# Side-chain swaps in a minibinder against FlgN

The target was the FlgN protein from Synergistales.

Target sequence: MQVNVDDILDLAKKEKGLYENLLALVEEEMKYAREGNASALMDVLRRKQEIISRQEILLERWEELASAMGVKSSRETVEFWDILSSKLGEKGYQEVIGAVIEIREKAAETLRKETEVQKELEAHLEKLRSNLLKLNDGMRAFKAYTK

Starting minibinder: SERLRRYLDFARELAEAIVAAESPDLPEDERRARLRDMTRVFNFHARYKAALHEYVESLTLDDLRRLAGEGGGRRR

A model of the two together, with the target as the first chain:
């Protein structure tokens, strides 16, 4: 990937779109987590894996950009942005970092939703485990007492 | 004691009724498979969440806003 504002903005727009798609899937995931519907959850996870694979492709393009600038560090470093600032005009730099800020806002929103889903999944797993333990304890106590 | 025995007899009858209601159509292997599948779902979710958390914290929104100069002007 070449150091070009329009190409970088296109890359950032695609990345933001993937987070928007991921947020929609996380809402589906929450619904099925509340229901304890493992089959539907597995389908959502397959669709999430598809989005994650596309995210990895986009990250490879950011790495190509870093390489094209002679930077060995990632986008997640101050060095990357300092060098990009020197390669772009002030307007181009502001457009690019603004677009990346928008991506990070979506990523943070996604993280909050994922955290809520994780809590719901944990609660459901605890119920399943607890129900199995109660049934086993009831049968053990019964067998011991009826001799 | 006879009283405790009667309560445990009732608990046995209830437990057997629950097992009988589930046994013909949902064997123990299927119940364990469902728990296994839900555990796999949780593990996948937790791994992705951890990776996303690491990404969000590597160069924070505050860091990016400072690099953009949104917190006010910087002079040398």

Nothing here was measured: every structure and every effect on binding is a prediction.

## p.Leu59Asn

The starting design was the first reference, meaning the best design so far, on which a variant was built and against which it was judged. Binder Leu59, in the loop between helices 2 and 3, rested against target Glu76 and made a backbone hydrogen bond to target Arg104. Predicted affinity after p.Leu59Asn stood below that of the reference, which was retained. Asn59 held neither contact, and the binder shifted on the target. A small polar side chain probably anchored this loop poorly.

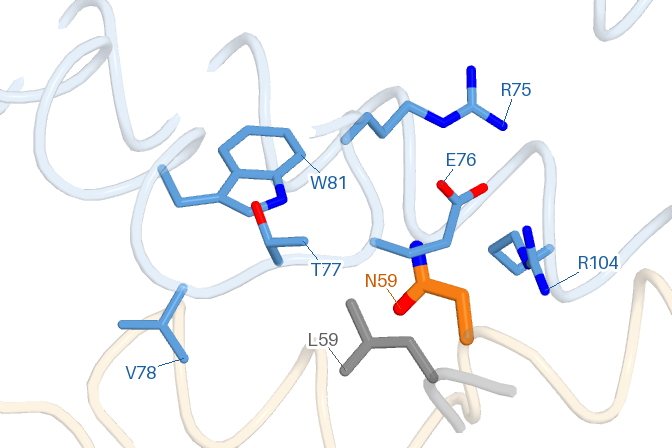
p.Leu59Asn near target Glu76 and Arg104, with the old side chain gray, the new one orange and target residues blue. Throughout, dashed lines are the polar contacts of just the one model drawn; the text follows the consensus of the predictions, so the two can differ.

## p.Arg12Met

Binder Arg12, in helix 1, had no lasting contact with the target. With p.Arg12Met in place, the binder was predicted to bind about as before, and the swap was dropped. Methionine also stayed clear of the target, which probably explains why losing the charge mattered little.

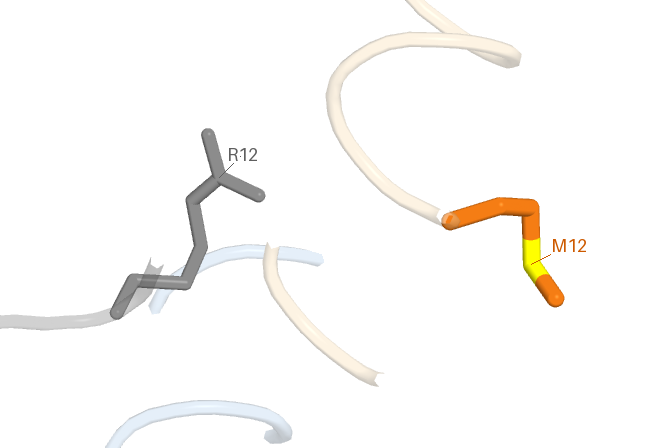
p.Arg12Met, with the old binder overlaid on the new pose and no target residue close enough to draw.

## p.Leu67Met

Binder Leu67, in helix 3, lay against target Trp81 and hydrogen-bonded through its backbone to target Tyr93. The modelled complex bearing p.Leu67Met was likely looser than with the reference, so leucine stayed. Methionine still reached Trp81, but the Tyr93 bond disappeared and the binder moved. Losing that bond with no new polar contact in exchange may have been the cost.

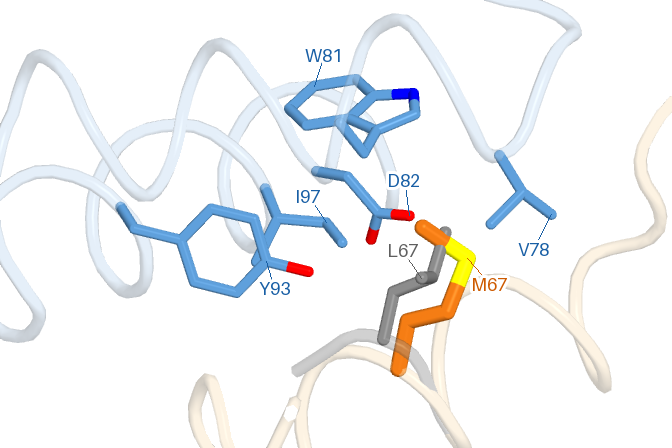
p.Leu67Met beside target Trp81 and Tyr93.

## p.Ser1Asp

Ser1, at the binder's N-terminus, did not engage the target. The takeaway for p.Ser1Asp was that predicted binding held steady, and the reference stood. Aspartate found no partner either, so its charge was probably too remote to matter.

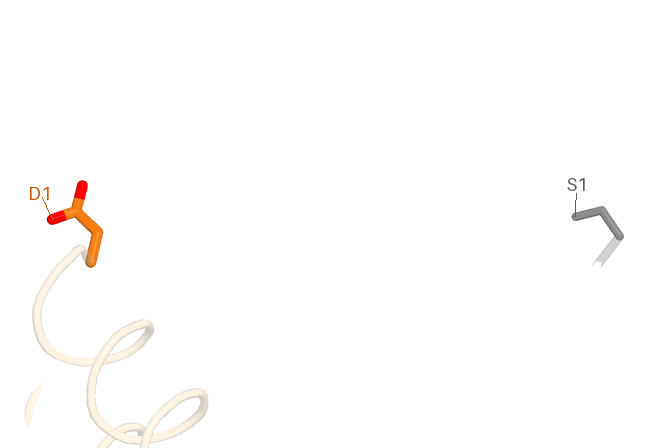
p.Ser1Asp, with the old binder overlaid on the new pose and no target residue within drawing range.

## p.Leu61Met

Binder Leu61, in helix 3, leaned on target Arg104 and Glu105. In the computed complex, the p.Leu61Met variant bound far less favorably than the reference and was discarded. Methionine touched the same two residues, so the contacts did not explain the drop. A hydrogen bond from binder Tyr48 to target Gln55 vanished, but it had also vanished in both neutral variants. Branched leucine may simply have fitted better than flexible methionine.

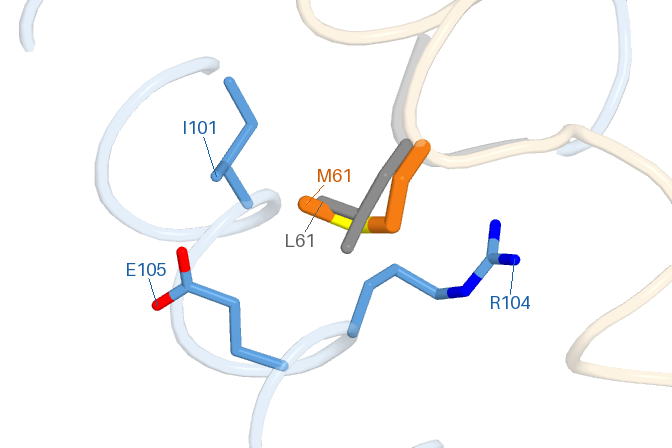
p.Leu61Met among target Ile101, Arg104 and Glu105.

## p.Ala46Asp

Binder Ala46, in helix 2, made no persistent target contact. Set against the reference, the p.Ala46Asp variant was predicted to bind more weakly and was not kept. Aspartate did gain a hydrogen bond to target Gln118. One bond may not have repaid the cost of drawing a carboxylate partly out of water.

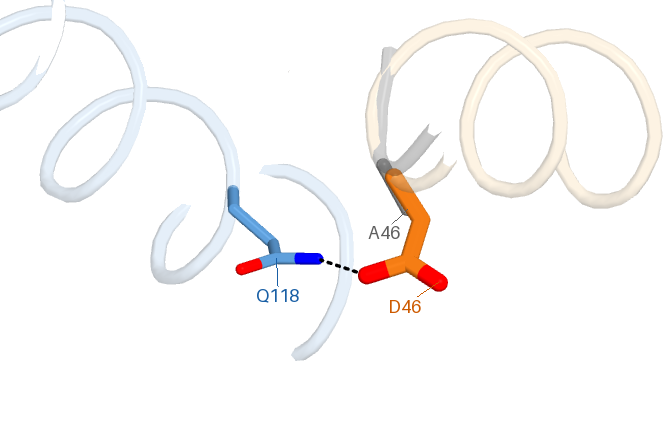
p.Ala46Asp next to target Gln118.

## p.His45Tyr/p.Tyr55Asn

In binder helix 2, His45 hydrogen-bonded to target Glu114. Tyr55 hydrogen-bonded to target Arg75 and Arg104, and also contacted Glu76 and Ala107 there. Predicted affinity after p.His45Tyr/p.Tyr55Asn stood above that of the reference, and this variant became the new reference.

Tyr45 lay along the target's Leu45, Lys48, Gln49 and Ile52, hydrogen-bonding to the backbone of Leu45 and Gln49. Asn55 only grazed target Glu76 and Arg104, while binder Asp37 gained a salt bridge to target Arg46. A larger ring at 45 may have filled space, or a smaller residue at 55 may have let the helix settle. Neither swap could be credited alone.

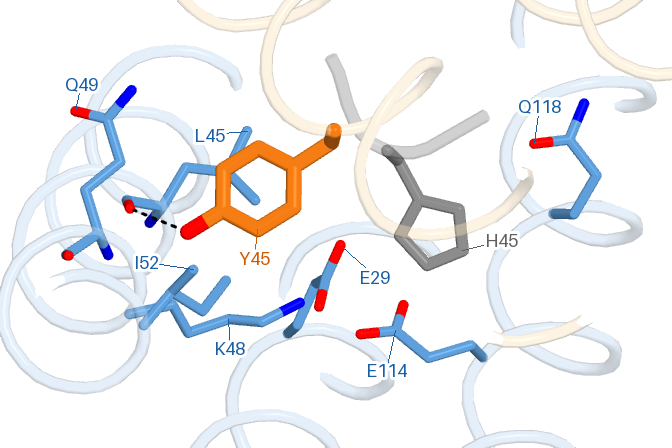
p.His45Tyr with target Glu29, Leu45, Lys48, Gln49, Ile52 and Glu114.

## p.Leu67Arg

Binder Leu67 still touched target Trp81 and made its backbone bond to target Tyr93. Once it became arginine, the binder was expected to bind much as before, so the reference was unchanged. Arg67 lost the Tyr93 bond, as methionine had, but kept Trp81 and added a salt bridge to target Asp82. That pairing plausibly offset the loss.

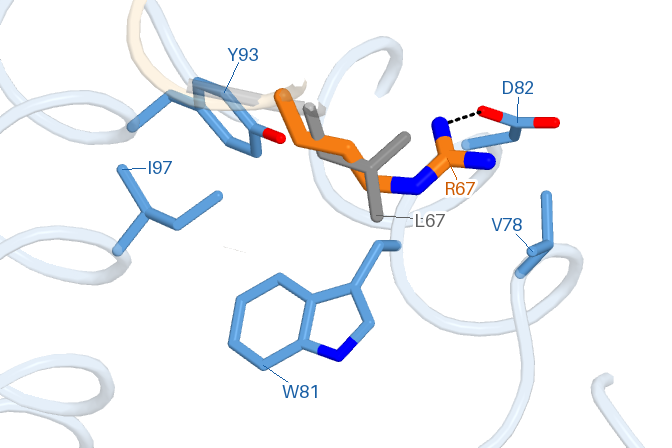
p.Leu67Arg near target Trp81, Asp82 and Tyr93.

## p.Ser58Glu/p.Leu59Tyr

Binder Ser58, at the end of helix 2, brushed target Glu76. Its neighbor Leu59 now contacted target Glu76 and Thr77, with its backbone bonded to target Arg104. The modelled complex bearing both swaps was likely no different in strength from the reference, and neither was adopted. Glu58 found no partner, while Tyr59 kept Glu76 and the backbone bond. Unlike asparagine, tyrosine apparently offered enough nonpolar surface to hold the loop.

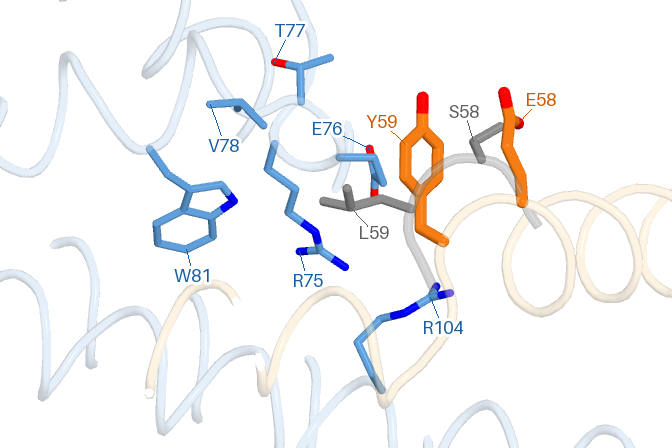
p.Ser58Glu/p.Leu59Tyr beside target Glu76, Thr77 and Arg104.

## p.Leu59Tyr/p.Leu67Arg

This variant replaced binder Leu59, by target Glu76, Thr77 and Arg104, together with binder Leu67, by target Trp81 and Tyr93. Predicted binding held steady, and both leucines remained in the reference. Tyr59 reached target Glu76 and Val78 and kept the Arg104 bond. Arg67 touched target Trp81 and Ile97 and again paired with target Asp82. The swaps seemed to trade contacts for others of similar value.

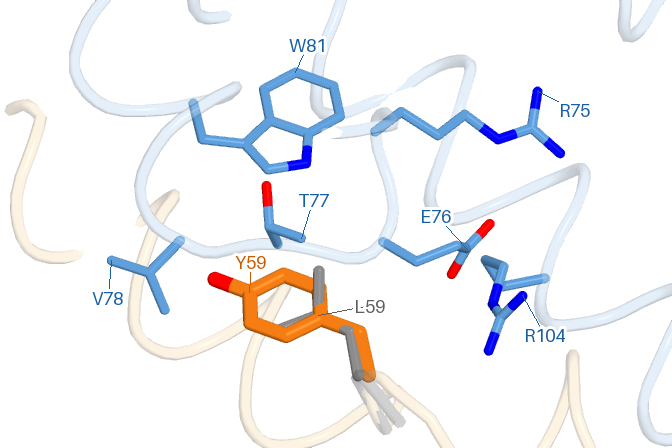
p.Leu59Tyr with target Glu76, Val78 and Arg104.

## p.His53Gln

Binder His53, in helix 2, sat against target Leu111. In the computed complex, the p.His53Gln variant bound about as favorably as the reference and was set aside. Glutamine only skimmed Leu111, suggesting that the ring's contact had contributed little.

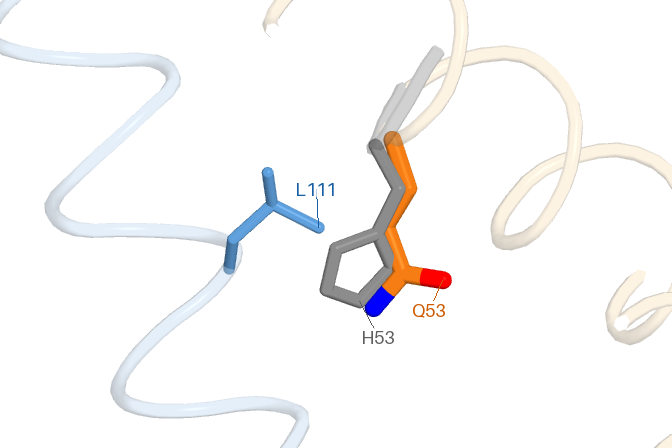
p.His53Gln beside target Leu111.

## p.Phe44Ala

Binder Phe44, in helix 2, pressed against target Gln49 and Ile52. Set against the reference, the p.Phe44Ala variant was predicted to bind more tightly, and it took over as the reference. Alanine scarcely reached Gln49, but binder Val41 gained contact with target Arg46, and binder Tyr48 with target Lys48. The bulky ring may have kept neighboring residues from seating well.

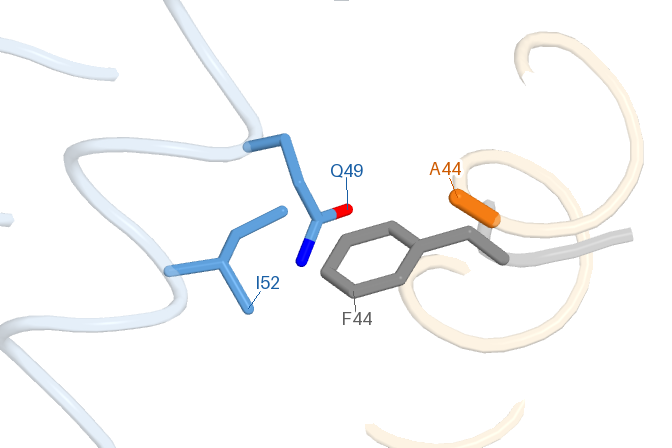
p.Phe44Ala facing target Gln49 and Ile52.

## p.Glu22Asn/p.Arg65Lys

Binder Glu22, in helix 1, lightly touched target Ala38, and binder Arg65, in helix 3, formed a salt bridge with target Glu105. Predicted affinity after p.Glu22Asn/p.Arg65Lys stood far below that of the reference, and the pair was rejected.

Asn22 contacted target Ala38, Ser39 and Met42 and hydrogen-bonded to the Ser39 backbone. Lys65 lay against target Ile101 without the salt bridge. Binder Tyr7, Ile18 and Val41 also lost contacts. The broken bridge and a disturbed helix 1 were both plausible causes, and the variant could not separate them.

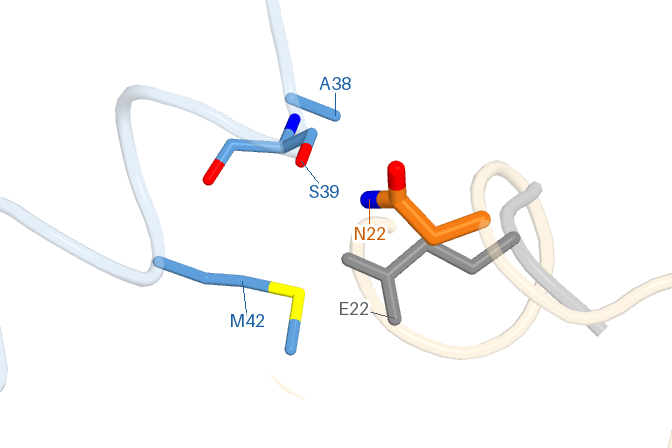
p.Glu22Asn near target Ala38, Ser39 and Met42, with the old binder overlaid on the new pose.

## p.Leu14Tyr/p.Arg74Tyr

Binder Leu14, in helix 1, met target Leu121 and Leu125, while Arg74, in the binder's tail, grazed target Ser85 and Tyr93. With both tyrosines in place, the binder was predicted to bind about as before, and the reference stood. Tyr14 kept both leucine contacts, added target Leu41 and hydrogen-bonded to target His124. Tyr74 engaged nothing. There appeared to be room for a ring at 14, though the extra contacts brought no evident gain.

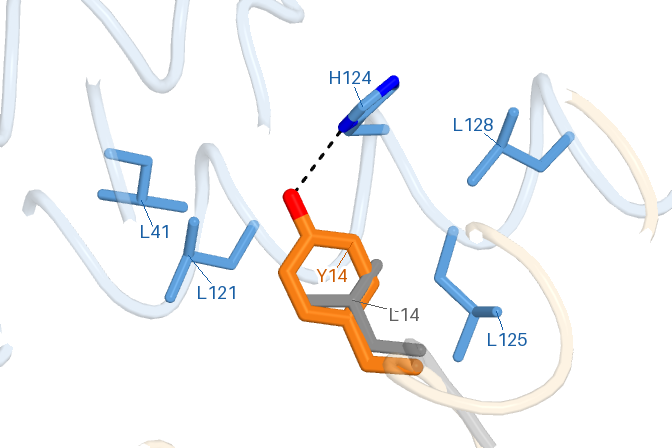
p.Leu14Tyr among target Leu41, Leu121, His124 and Leu125.

## p.Phe10Tyr

Binder Phe10, in helix 1, nestled against target Gln118, Leu121, Glu122 and Leu125. The modelled complex bearing p.Phe10Tyr was likely much looser than with the reference, so phenylalanine stayed. Tyr10 lost Leu125, as did binder Leu14, and the salt bridge from binder Asp37 to target Arg46 broke. The added hydroxyl gained no hydrogen bond to the target and probably pushed the ring out of a snug, largely nonpolar site.

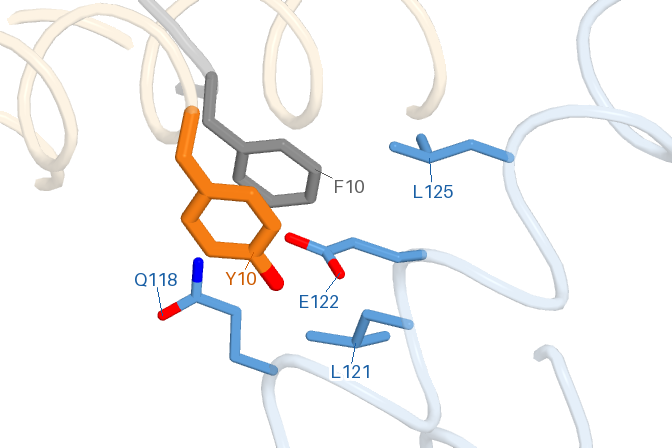
p.Phe10Tyr against target Gln118, Leu121, Glu122 and Leu125.

## p.Tyr45His/p.Ser58Ala

In the current reference, binder Tyr45 hydrogen-bonded to target Glu29 and Glu114 and touched target Leu45. Binder Ser58 brushed target Glu76. Predicted binding held steady after both swaps, and neither was carried forward. His45 lay against target Leu45 and Lys48 without those hydrogen bonds, and Ala58 remained marginal. Tyrosine therefore seemed dispensable in this setting, a caution against assigning it the earlier gain.

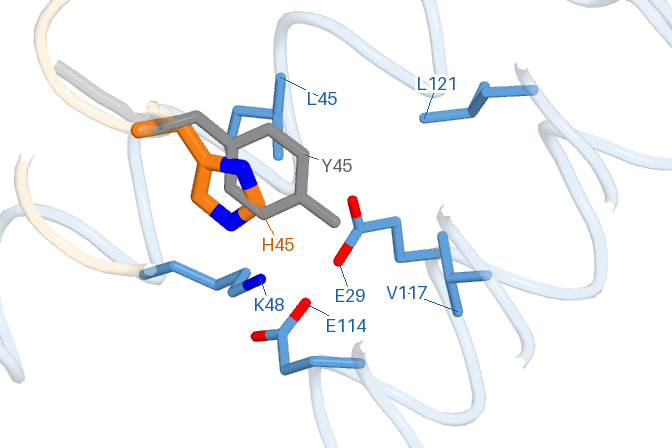
p.Tyr45His with target Glu29, Leu45, Lys48 and Glu114.

## p.Ala20Gly/p.Ala44Pro

Binder Ala20, in helix 1, touched target Leu132, and binder Ala44 just reached target Gln49. In the computed complex, the p.Ala20Gly/p.Ala44Pro variant bound about as favorably as the reference and was not adopted. Gly20 lost its contact, while Pro44 stayed at the fringe of Gln49. Both residues tend to destabilize helices, but these light contacts apparently mattered little.

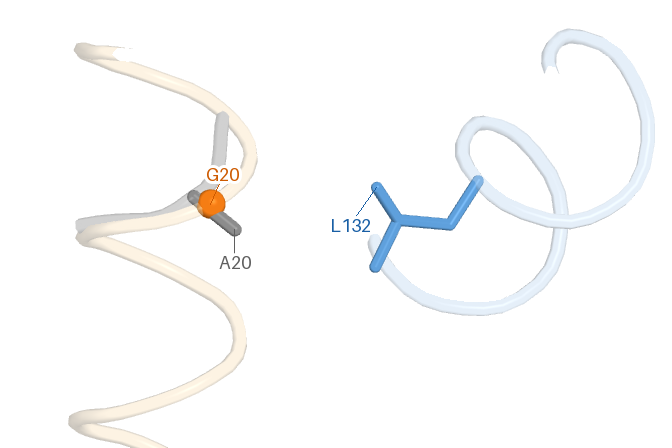
p.Ala20Gly near target Leu132.

## p.Arg74Glu

Binder Arg74 had only glancing contact with target Ser85 and Tyr93. Set against the reference, the p.Arg74Glu variant was indistinguishable in predicted binding, and arginine was retained. Glutamate engaged nothing, and tolerance of a charge reversal suggested that this tail position lay outside the working interface.

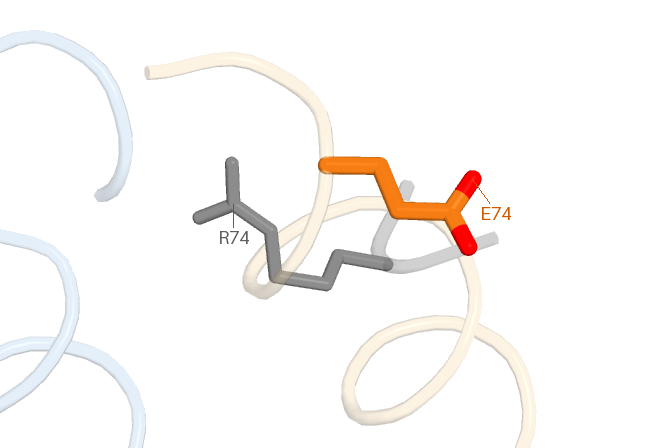
p.Arg74Glu, with the old binder overlaid on the new pose and no target residue near enough to show.

## p.Arg34Asn

Binder Arg34, in helix 2, hydrogen-bonded to target Ser39. Predicted affinity after p.Arg34Asn stood about level with that of the reference, which was kept. The shorter asparagine lost the bond, which was probably exposed to water and worth little.

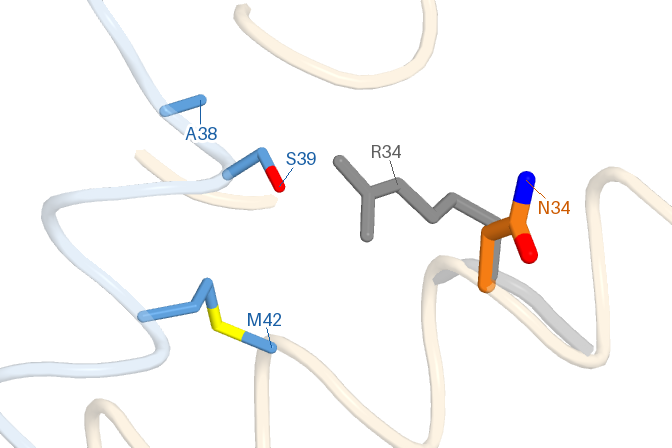
p.Arg34Asn near target Ala38, Ser39 and Met42.

## The resulting design

The best design carried p.Phe44Ala/p.His45Tyr/p.Tyr55Asn. Its interface was confidently modelled, and its predicted binding was far better than that of the starting design.

Final minibinder: SERLRRYLDFARELAEAIVAAESPDLPEDERRARLRDMTRVFNAYARYKAALHENVESLTLDDLRRLAGEGGGRRR

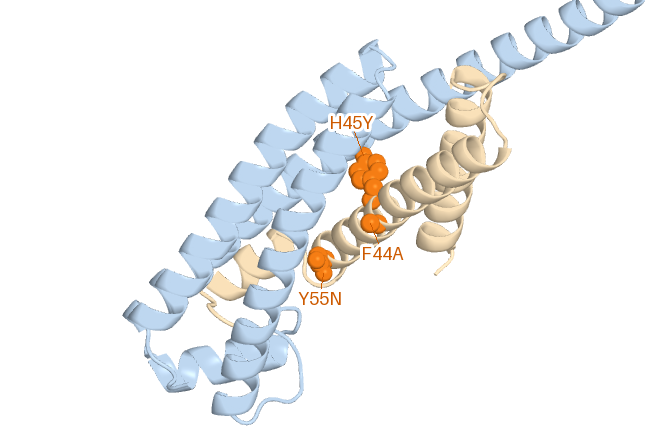
The whole final complex, with the target pale blue, the binder pale orange and the side chains changed from the start as orange spheres.

## What the predictions favored against FlgN

All three binder helices carried the interface. In helix 1, the predictions favored phenylalanine at 10, against target Leu121 and Leu125, with leucine or tyrosine at 14. In helix 2, binder Val41, Phe42, Tyr48, Leu52 and Val56 covered a surface running from target Met42 and Leu45 to Ala107 and Leu111, although none was varied. A small residue was preferred at binder position 44. Tyr45 and Asn55 helped as a pair, with histidine later tolerated at 45.

Further along the binder, the predictions favored leucine or tyrosine at 59, leucine at 61 beside target Arg104, and leucine or arginine at 67 against target Trp81. Keeping binder Arg65 paired with target Glu105 looked prudent, though it was never tested alone. Binder positions 1, 12, 34, 53, 58 and 74 tolerated the swaps tried.

The predictions argued against a hydroxyl on the binder's ring at 10, aspartate at 46, asparagine at 59, methionine at 61 or 67, and the p.Glu22Asn/p.Arg65Lys pair. Fit appeared to matter more than added contacts, since a new hydrogen bond could accompany weaker predicted binding and removing a ring could strengthen it.